User: What chemical problem does this site on a DUF1488 family protein pose for a nanobody?

The target sequence is: MIQTFEQTIDGQPLRFCASLGEGETKHRVIISRMDSAETLVVFDAAGLLGALKADMAPPDQLIADAIRKAVDEGLIERALDTGAIQNATL

The starting nanobody is: EVQLQASGGGLVQAGGSLRLSCAASGSIFDLLLTAWYRQSPGKERELVAKSEGGTTMYADSVKGRFTISNDAAKNTVDLQMNSLKPEDTAVYYCNAAAYIYGPDGSYAEQVWGQGTQVTVSS

A model of the two together, with the target as the first chain:
Amino acid sequence: MIQTFEQTIDGQPLRFCASLGEGETKHRVIISRMDSAETLVVFDAAGLLGALKADMAPPDQLIADAIRKAVDEGLIERALDTGAIQNATL
Amino acid sequence: EVQLQASGGGLVQAGGSLRLSCAASGSIFDLLLTAWYRQSPGKERELVAKSEGGTTMYADSVKGRFTISNDAAKNTVDLQMNSLKPEDTAVYYCNAAAYIYGPDGSYAEQVWGQGTQVTVSS
């Protein structure tokens, strides 16, 4: 499952994809640039409690929560500034 | 110590086919987002195909001719290239967001493979 969203960075509207993993990675949300393979943020379940929470939430809600957290915490800007994937937890 | 290794390049006649393979090694145990790029002499590197969350995307110039696919058992991503044209001549690079075992737990890192040359003669 994939959602797209836009965020203005340095006056430029940039477009991103947020995708939920499949199979063994269904507890992971990946945020990337829309038109490249550049990966910016990876959210993963932290420990057993995090995995149980992810299993009970609807896929769309997990993606939406990941986008909101990435935007609110400035993770996308940090990834662009550092050139490194930001690893975070939901 | 983490690496992606692209292979399968070579010389082929126009209209032919090649299959590229990109294999993960070292501490990589999962490939989260995978892609193939190519670079022709004198041009910038361009995205050819991307696989993310079960969705695939292709550059317009290769749609219908190229197919990206993953093999989780081998931890590889492949690019099947059919109906090759001289314009497809380039060095092909794989790229992935890779999940890596680290001393303080697992983390994701963006990793590039070494290139493999594809030459399509007319």
């Amino acid at each position: 499952m994939i959602q797209t969203f836009e965020q203005t960075i340095d006056g430029q509207p940039l477009r991103f994809c947020a995708s939920l993993g499949e199979g063994e990675t269904k507890h992971r949300v990946i945020i990337s640039r829309m038109d490249s393979a550049e990966t910016l943020v990876v959210f993963d379940a932290a420990g057993l409690l995090g995995a149980l929470k992810a299993d009970m939430a609807p896929p769309d809600q997990l993606i939406a929560d990941a986008i909101r957290k990435a935007v609110d915490e400035g993770l996308i800007e940090r990834a662009l500034d550092t050139g490194a994937i930001q690893n975070a937890t939901l | 110590e983490v690496q992606l290794q692209a292979s399968g390049g070579g010389l082929v006649q126009a209209g032919g086919s090649l299959r590229l393979s990109c294999a993960a090694s070292g501490s990589i145990f999962d490939l989260l987002l995978t892609a193939w790029y190519r670079q022709s002499p004198g041009k910038e590197r361009e995205l050819v195909a991307k696989s993310e969350g079960g969705t695939t995307m292709y550059a317009d110039s290769v749609k219908g001719r190229f197919t990206i696919s993953n093999d989780a058992a081998k931890n590889t991503v492949d690019l099947q290239m059919n109906s090759l044209k001289p314009e497809d001549t380039a060095v092909y690079y794989c790229n992935a967001a890779a999940y890596i075992y680290g001393p303080d737990g697992s983390y994701a890192e963006q990793v590039w493979g070494q290139g493999t040359q594809v030459t399509v003669s007319s």

Advisor: The site mixes greasy strand residues, such as Ile2, Ile30 and Val42, with serines, a charged Arg28 and loops that expose backbone. A binder has to cover the hydrocarbon while finding partners for the polar groups it buries. All structures and binding effects here are inferred by computation, not observed. Numbering runs sequentially along each chain, without an antibody scheme, and each variant is compared with the incumbent, the best design so far.

User: What does swapping the binder's alanine 97 to valine do in CDR3?

Advisor: Predicted binding is stronger, and this variant becomes the incumbent. Both side chains rest against the target's Thr39, so valine's extra methyl groups probably fill that spot better. Elsewhere, the binder's Asp30 picks up target Thr25, its Met57 meets target Asp35, and its Gly53 forms a backbone hydrogen bond with target Met1.

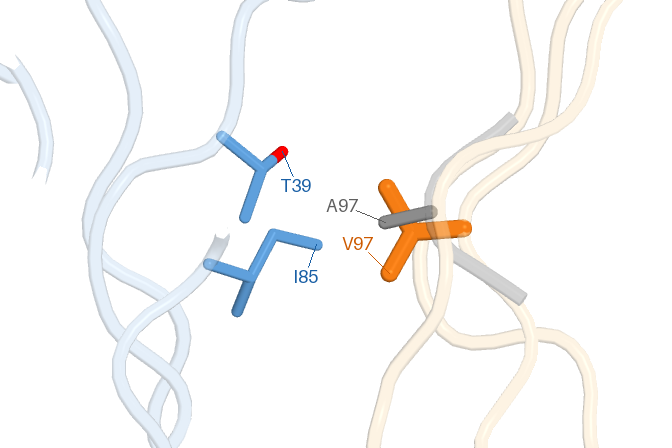
Alanine 97 to valine near target Thr39 and Ile85, with the old side chain gray, the new one orange and target residues blue. The close-ups each come from a single predicted structure, whose polar contacts are dashed; some don't hold up in repeat predictions, and the text doesn't count them.

User: And leucine 33 to valine, in CDR1?

Advisor: The swap is predicted to destabilize the complex greatly. Leucine lies against the target's Ala37, whereas the shorter valine only grazes target Ile30 and Thr39. The binder's Lys50 gains a hydrogen bond to the Ala37 backbone, but its framework Tyr37 loses one. Leucine's reach may help seat this target loop.

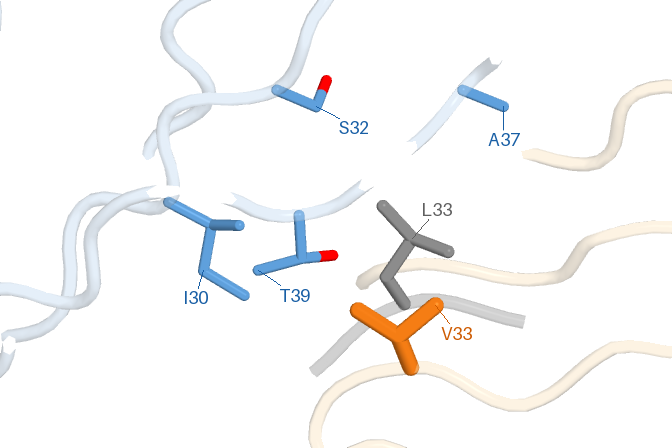
Leucine 33 to valine, with target Ile30, Ser32, Ala37 and Thr39.

User: What about glycine 53 to arginine in CDR2, together with asparagine 95 to isoleucine in CDR3?

Advisor: This pair is far inferior by the score. In the incumbent, Gly53 has its backbone bond to target Met1, and Asn95 just brushes target Ala37. The variant yields no reliable bound arrangement, so there are no new contacts to read, and neither swap can be blamed alone.

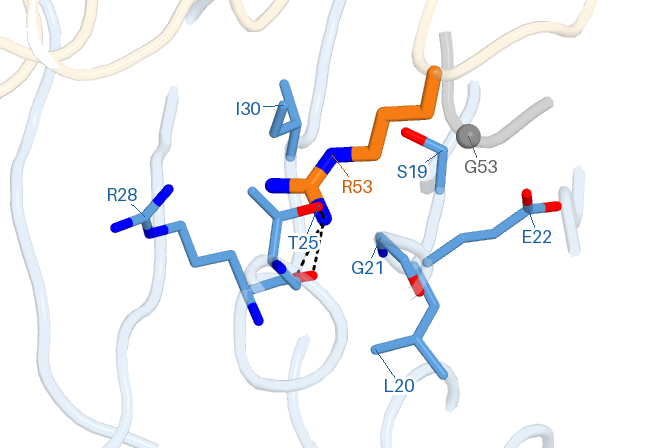
Glycine 53 to arginine beside target Ser19 through Glu22, Thr25, Arg28 and Ile30.

User: How does glycine 54 to glutamine in CDR2 fare alongside glutamate 109 to threonine in CDR3?

Advisor: Predicted binding is much weaker. The original residues make only glancing contact, Gly54 with target Glu22 and Glu109 with target Ile85, yet the variant cannot be placed with confidence. A change in loop shape is possible, but the contacts explain little and the two effects cannot be separated.

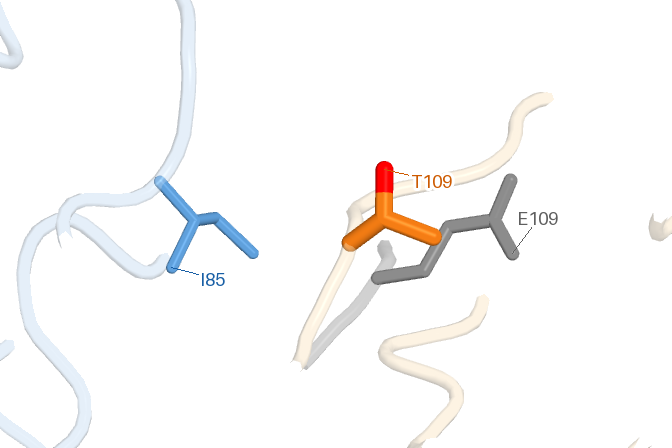
Glutamate 109 to threonine near target Ile85.

User: What happens with leucine 33 to serine?

Advisor: It is predicted to impair binding severely. Serine gives up leucine's contact with target Ala37 and hardly reaches target Thr39. The binder's Lys50 gains a bond to the Ala37 backbone, but its framework loosens: Tyr37 lets go of Ala37, and Leu47 of target Ser36. As with valine, a shorter side chain seems to leave that loop poorly supported.

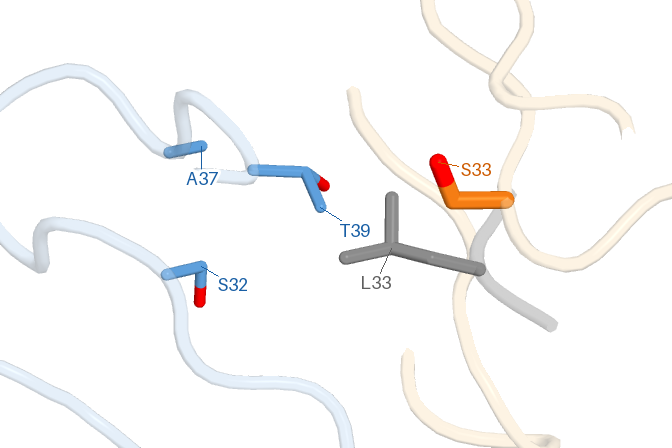
Leucine 33 to serine, with target Ser32, Ala37 and Thr39.

User: And leucine 33 to phenylalanine?

Advisor: The variant scores far below the incumbent. Leucine's contact with target Ala37 gives way to a model with no dependable binding position. Phenylalanine is hydrophobic too, but its rigid ring may be too bulky here. Together with valine and serine, this suggests a space that favors leucine's particular size and shape.

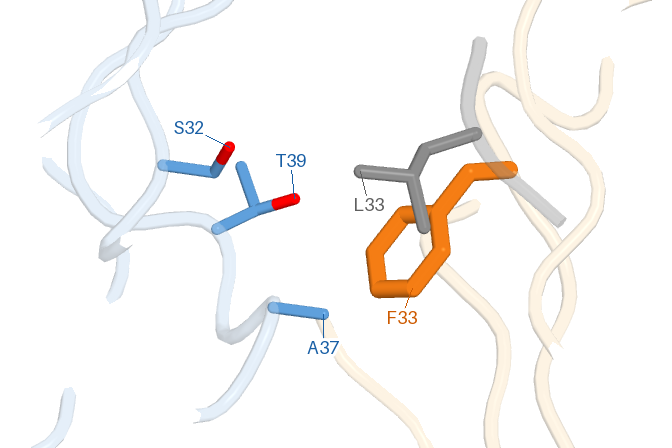
Leucine 33 to phenylalanine, with target Ser32, Ala37 and Thr39.

User: In CDR2, what comes of glutamate 52 to arginine?

Advisor: A large destabilization of the complex is predicted. Glutamate hydrogen-bonds to the target's Ser19 and Ser32, while the arginine variant has no trustworthy docking. Its longer, positively charged side chain may be hard to accommodate against these strands.

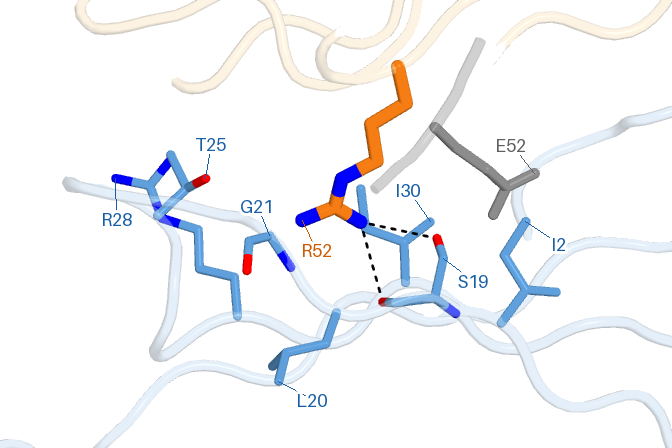
Glutamate 52 to arginine among target Ile2, Ser19, Leu20, Gly21, Thr25, Arg28 and Ile30.

User: What about lysine 50 to histidine, also in CDR2?

Advisor: Binding is predicted to be far weaker. Lysine hydrogen-bonds to target Ser32 and the backbone of target Arg33 and Ser36, and it leans on Ala37. With histidine, the placement becomes uncertain. A short, mostly neutral ring probably cannot replace a flexible chain whose charged tip donates hydrogen bonds in several directions.

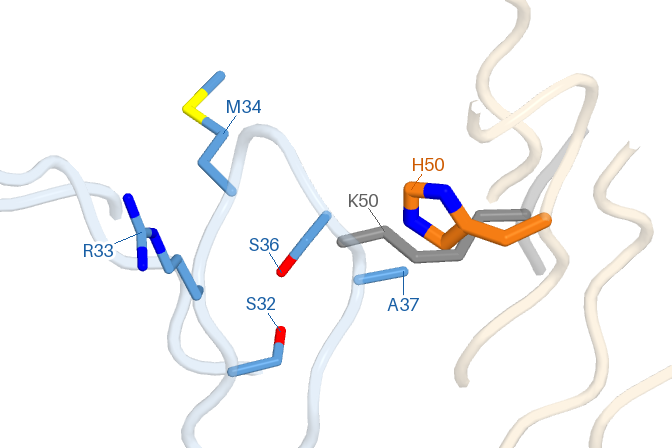
Lysine 50 to histidine, with target Ser32, Arg33, Met34, Ser36 and Ala37.

User: What does glutamate 109 to isoleucine do by itself?

Advisor: By the score it is greatly inferior. Glutamate merely skims target Ile85, yet the isoleucine variant finds no convincing bound position, so direct contacts do not explain the result. Glu109 might matter for the shape of CDR3.

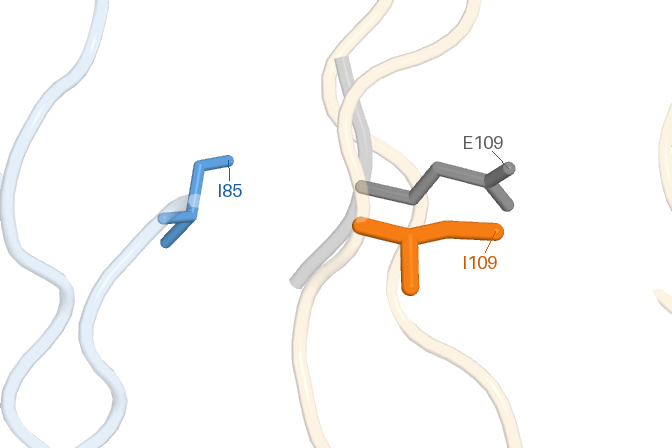
Glutamate 109 to isoleucine near target Ile85.

User: And glutamate 52 to methionine?

Advisor: This swap is predicted to improve binding, so the new incumbent carries Met52 along with Val97. Glutamate's hydrogen bonds to target Ser19 and Ser32 are traded for packing against target Ile2 and Cys17. The binder's Leu33 and Val97 also close on target Ile30, although its Asp30 loses a salt bridge with target Arg28. Burying a charge is costly, and a flexible, nonpolar side chain apparently suits this patch better.

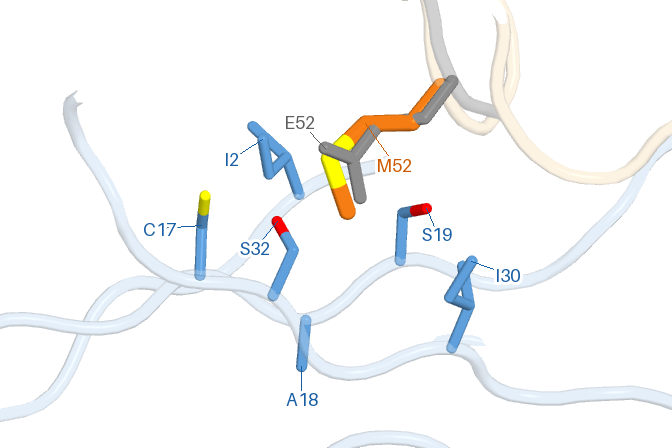
Glutamate 52 to methionine among target Ile2, Cys17, Ala18, Ser19, Ile30 and Ser32.

User: What about isoleucine 28 to serine in CDR1, combined with tyrosine 99 to valine in CDR3?

Advisor: Together they are predicted to stabilize the complex, and both pass into the incumbent. Binder position 28 has no lasting target contact before or after. Tyr99 lies against target Arg28 and Val42, while valine keeps only Arg28. The binder's Ser106 replaces its Tyr101 as a hydrogen-bond partner for that arginine, and its Gly54 backbone bonds to target Glu22. A smaller residue at 99 may let CDR3 settle differently, but neither swap is isolated, so the credit belongs to the pair.

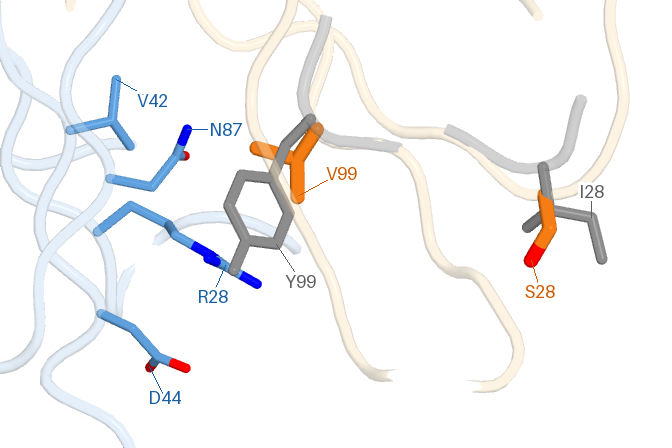
Tyrosine 99 to valine, paired with isoleucine 28 to serine, with target Arg28, Val42, Asp44 and Asn87 drawn.

User: How does glycine 53 to glutamate compare?

Advisor: Predicted binding falls steeply, and no bound arrangement is reliable. Glycine lightly touches target Met1, Ser19, Leu20 and Glu22. Since the variant containing arginine here also fares badly, lack of room or a need for glycine's flexibility seems likelier than a charge preference, though that variant carries a second swap.

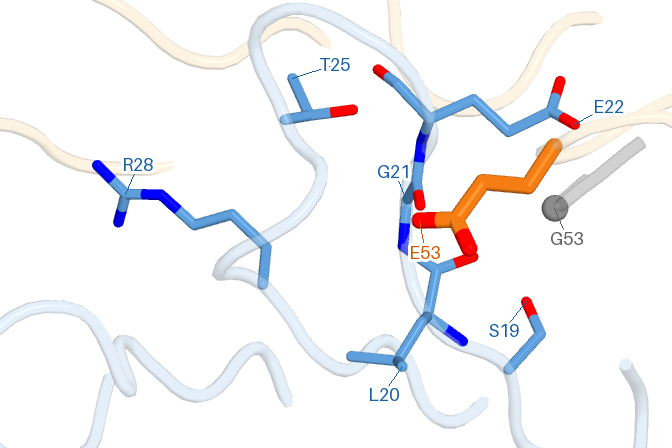
Glycine 53 to glutamate, laid onto the incumbent's pose, beside target Ser19 through Glu22, Thr25 and Arg28.

User: And glutamine 110 to leucine, in CDR3?

Advisor: It is predicted to impair binding greatly. Glutamine hydrogen-bonds to the backbone of target Ala37 and Thr39. Leucine's side chain cannot, and it makes only faint contact with target Ile85. The binder's Tyr37 also loses its hold on Ala37. New packing elsewhere, including binder Met52 on target Ile30, apparently cannot make up for the lost polar partners.

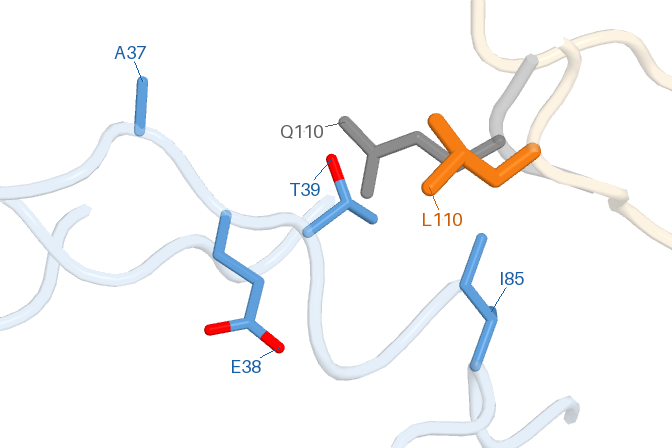
Glutamine 110 to leucine, with target Ala37, Glu38, Thr39 and Ile85.

User: What does threonine 55 to tryptophan do in CDR2?

Advisor: The result is far inferior by the score. Both residues touch target Ile2, but with tryptophan the binder's Met57 loses Ile2, its Ala108 loses target Ile85, and its Gln110 loses the bond to target Ala37. Binder Val97 does gain Ile85. Such scattered changes suggest that the large ring shifts the whole nanobody.

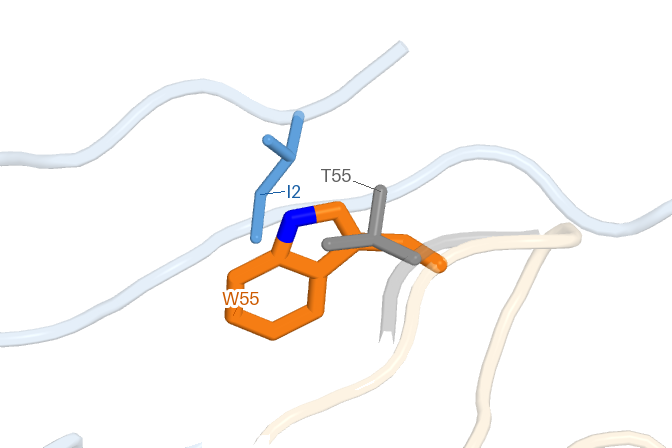
Threonine 55 to tryptophan beside target Ile2.

User: And threonine 55 to valine?

Advisor: Predicted binding is essentially unchanged, and the incumbent keeps threonine. Valine has nearly the same shape and sits against target Ile2 just as threonine does. Size therefore seems to matter more here than the hydroxyl group.

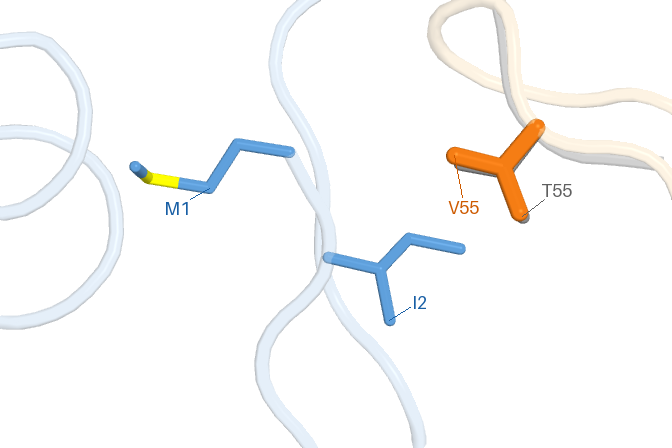
Threonine 55 to valine beside target Met1 and Ile2.

User: What does leucine 33 to valine do in the present incumbent?

Advisor: Once more, predicted binding is much weaker. Leucine now rests on target Ile30, while valine scarcely reaches Ile30 or Thr39. The binder's Tyr37 again loses its bond to target Ala37, despite new contacts from binder Lys50, Met52 and Val97. The preference for leucine appears to persist even though its main partner has changed.

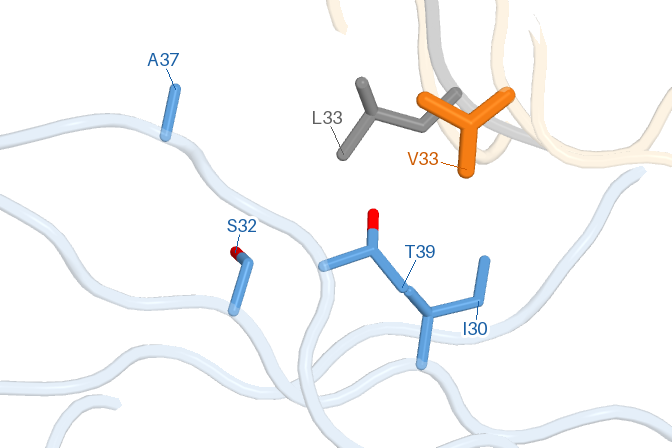
Leucine 33 to valine in the Met52 background, with target Ile30, Ser32, Ala37 and Thr39.

User: What about serine 106 to tyrosine, in CDR3?

Advisor: This swap is predicted to destabilize the complex. Serine hydrogen-bonds to target Arg28, whereas tyrosine spreads across target Arg28, Asp44 and Asn87 without that bond. The binder's Leu33 regains target Ala37, and its Asp30 moves off the like-charged target Glu24. Even so, covering a polar patch with a ring seems to be worth less than serine's hydrogen bond.

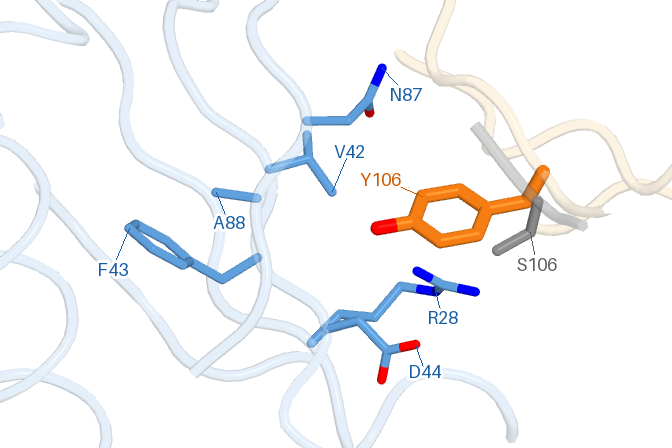
Serine 106 to tyrosine among target Arg28, Val42, Phe43, Asp44, Asn87 and Ala88.

User: And methionine 52 to asparagine?

Advisor: The variant is far inferior by the score. Methionine nestles against target Ile2, Cys17 and Ala18, and asparagine exchanges all that for hydrogen bonding to the backbone of target Leu20. The binder's Asp30 also leaves target Glu24 and Thr25, and its Tyr37 loses the bond to target Ala37. With methionine ahead of glutamate, arginine and asparagine, nonpolar packing looks like this position's most useful role.

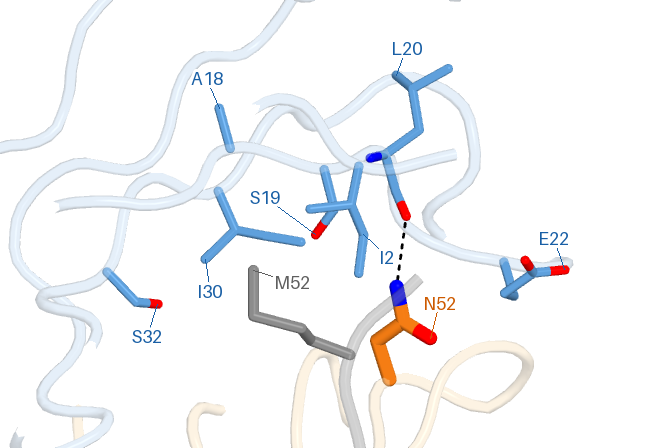
Methionine 52 to asparagine among target Ile2, Ala18, Ser19, Leu20, Glu22, Ile30 and Ser32.

User: Which design is best overall, and what does this target want from a binder?

Advisor: The best combines isoleucine 28 to serine, glutamate 52 to methionine, alanine 97 to valine and tyrosine 99 to valine. Its predicted binding is far stronger than the starting design's, and its interface is modelled with confidence.

Its sequence is: EVQLQASGGGLVQAGGSLRLSCAASGSSFDLLLTAWYRQSPGKERELVAKSMGGTTMYADSVKGRFTISNDAAKNTVDLQMNSLKPEDTAVYYCNAVAVIYGPDGSYAEQVWGQGTQVTVSS

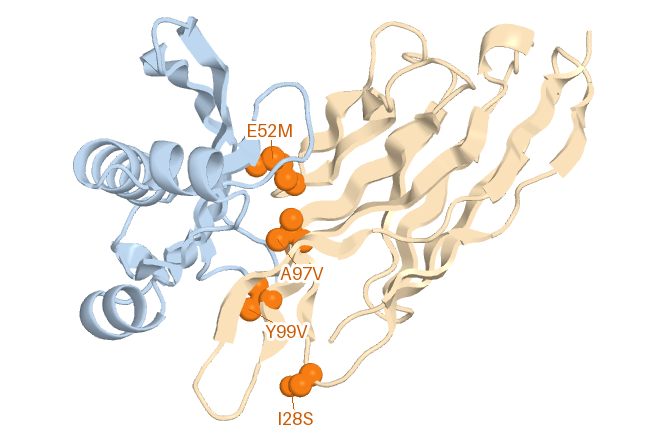
The whole final complex, with the target pale blue, the binder pale orange and side chains that differ from the start as orange spheres.

The predictions favor well-fitted nonpolar side chains over the target's strands: binder Met52 against Ile2, Cys17 and Ala18, Leu33 against Ile30, and Val97 against Ile30 and Thr39. Binder Leu32 and Ala108 extend that cover to target Val42, though neither is varied here. Binder position 55 suits a compact threonine or valine beside target Ile2.

The target's loop around Ser36 and Ala37 calls for hydrogen-bond donors, supplied by binder Lys50, Gln110 and Tyr37. The Tyr37 bond disappears in several of the poorest variants. At target Arg28, the predictions favor a small polar residue at binder position 106, with Val99 alongside, a swap supported only together with Ser28.

They disfavor shrinking or enlarging the binder's Leu33, putting a charged or polar residue at 52, removing the donors at 50 or 110, and adding bulky rings at 55 or 106. They also favor keeping binder Gly53 and Glu109, whose direct contacts with the target are slight.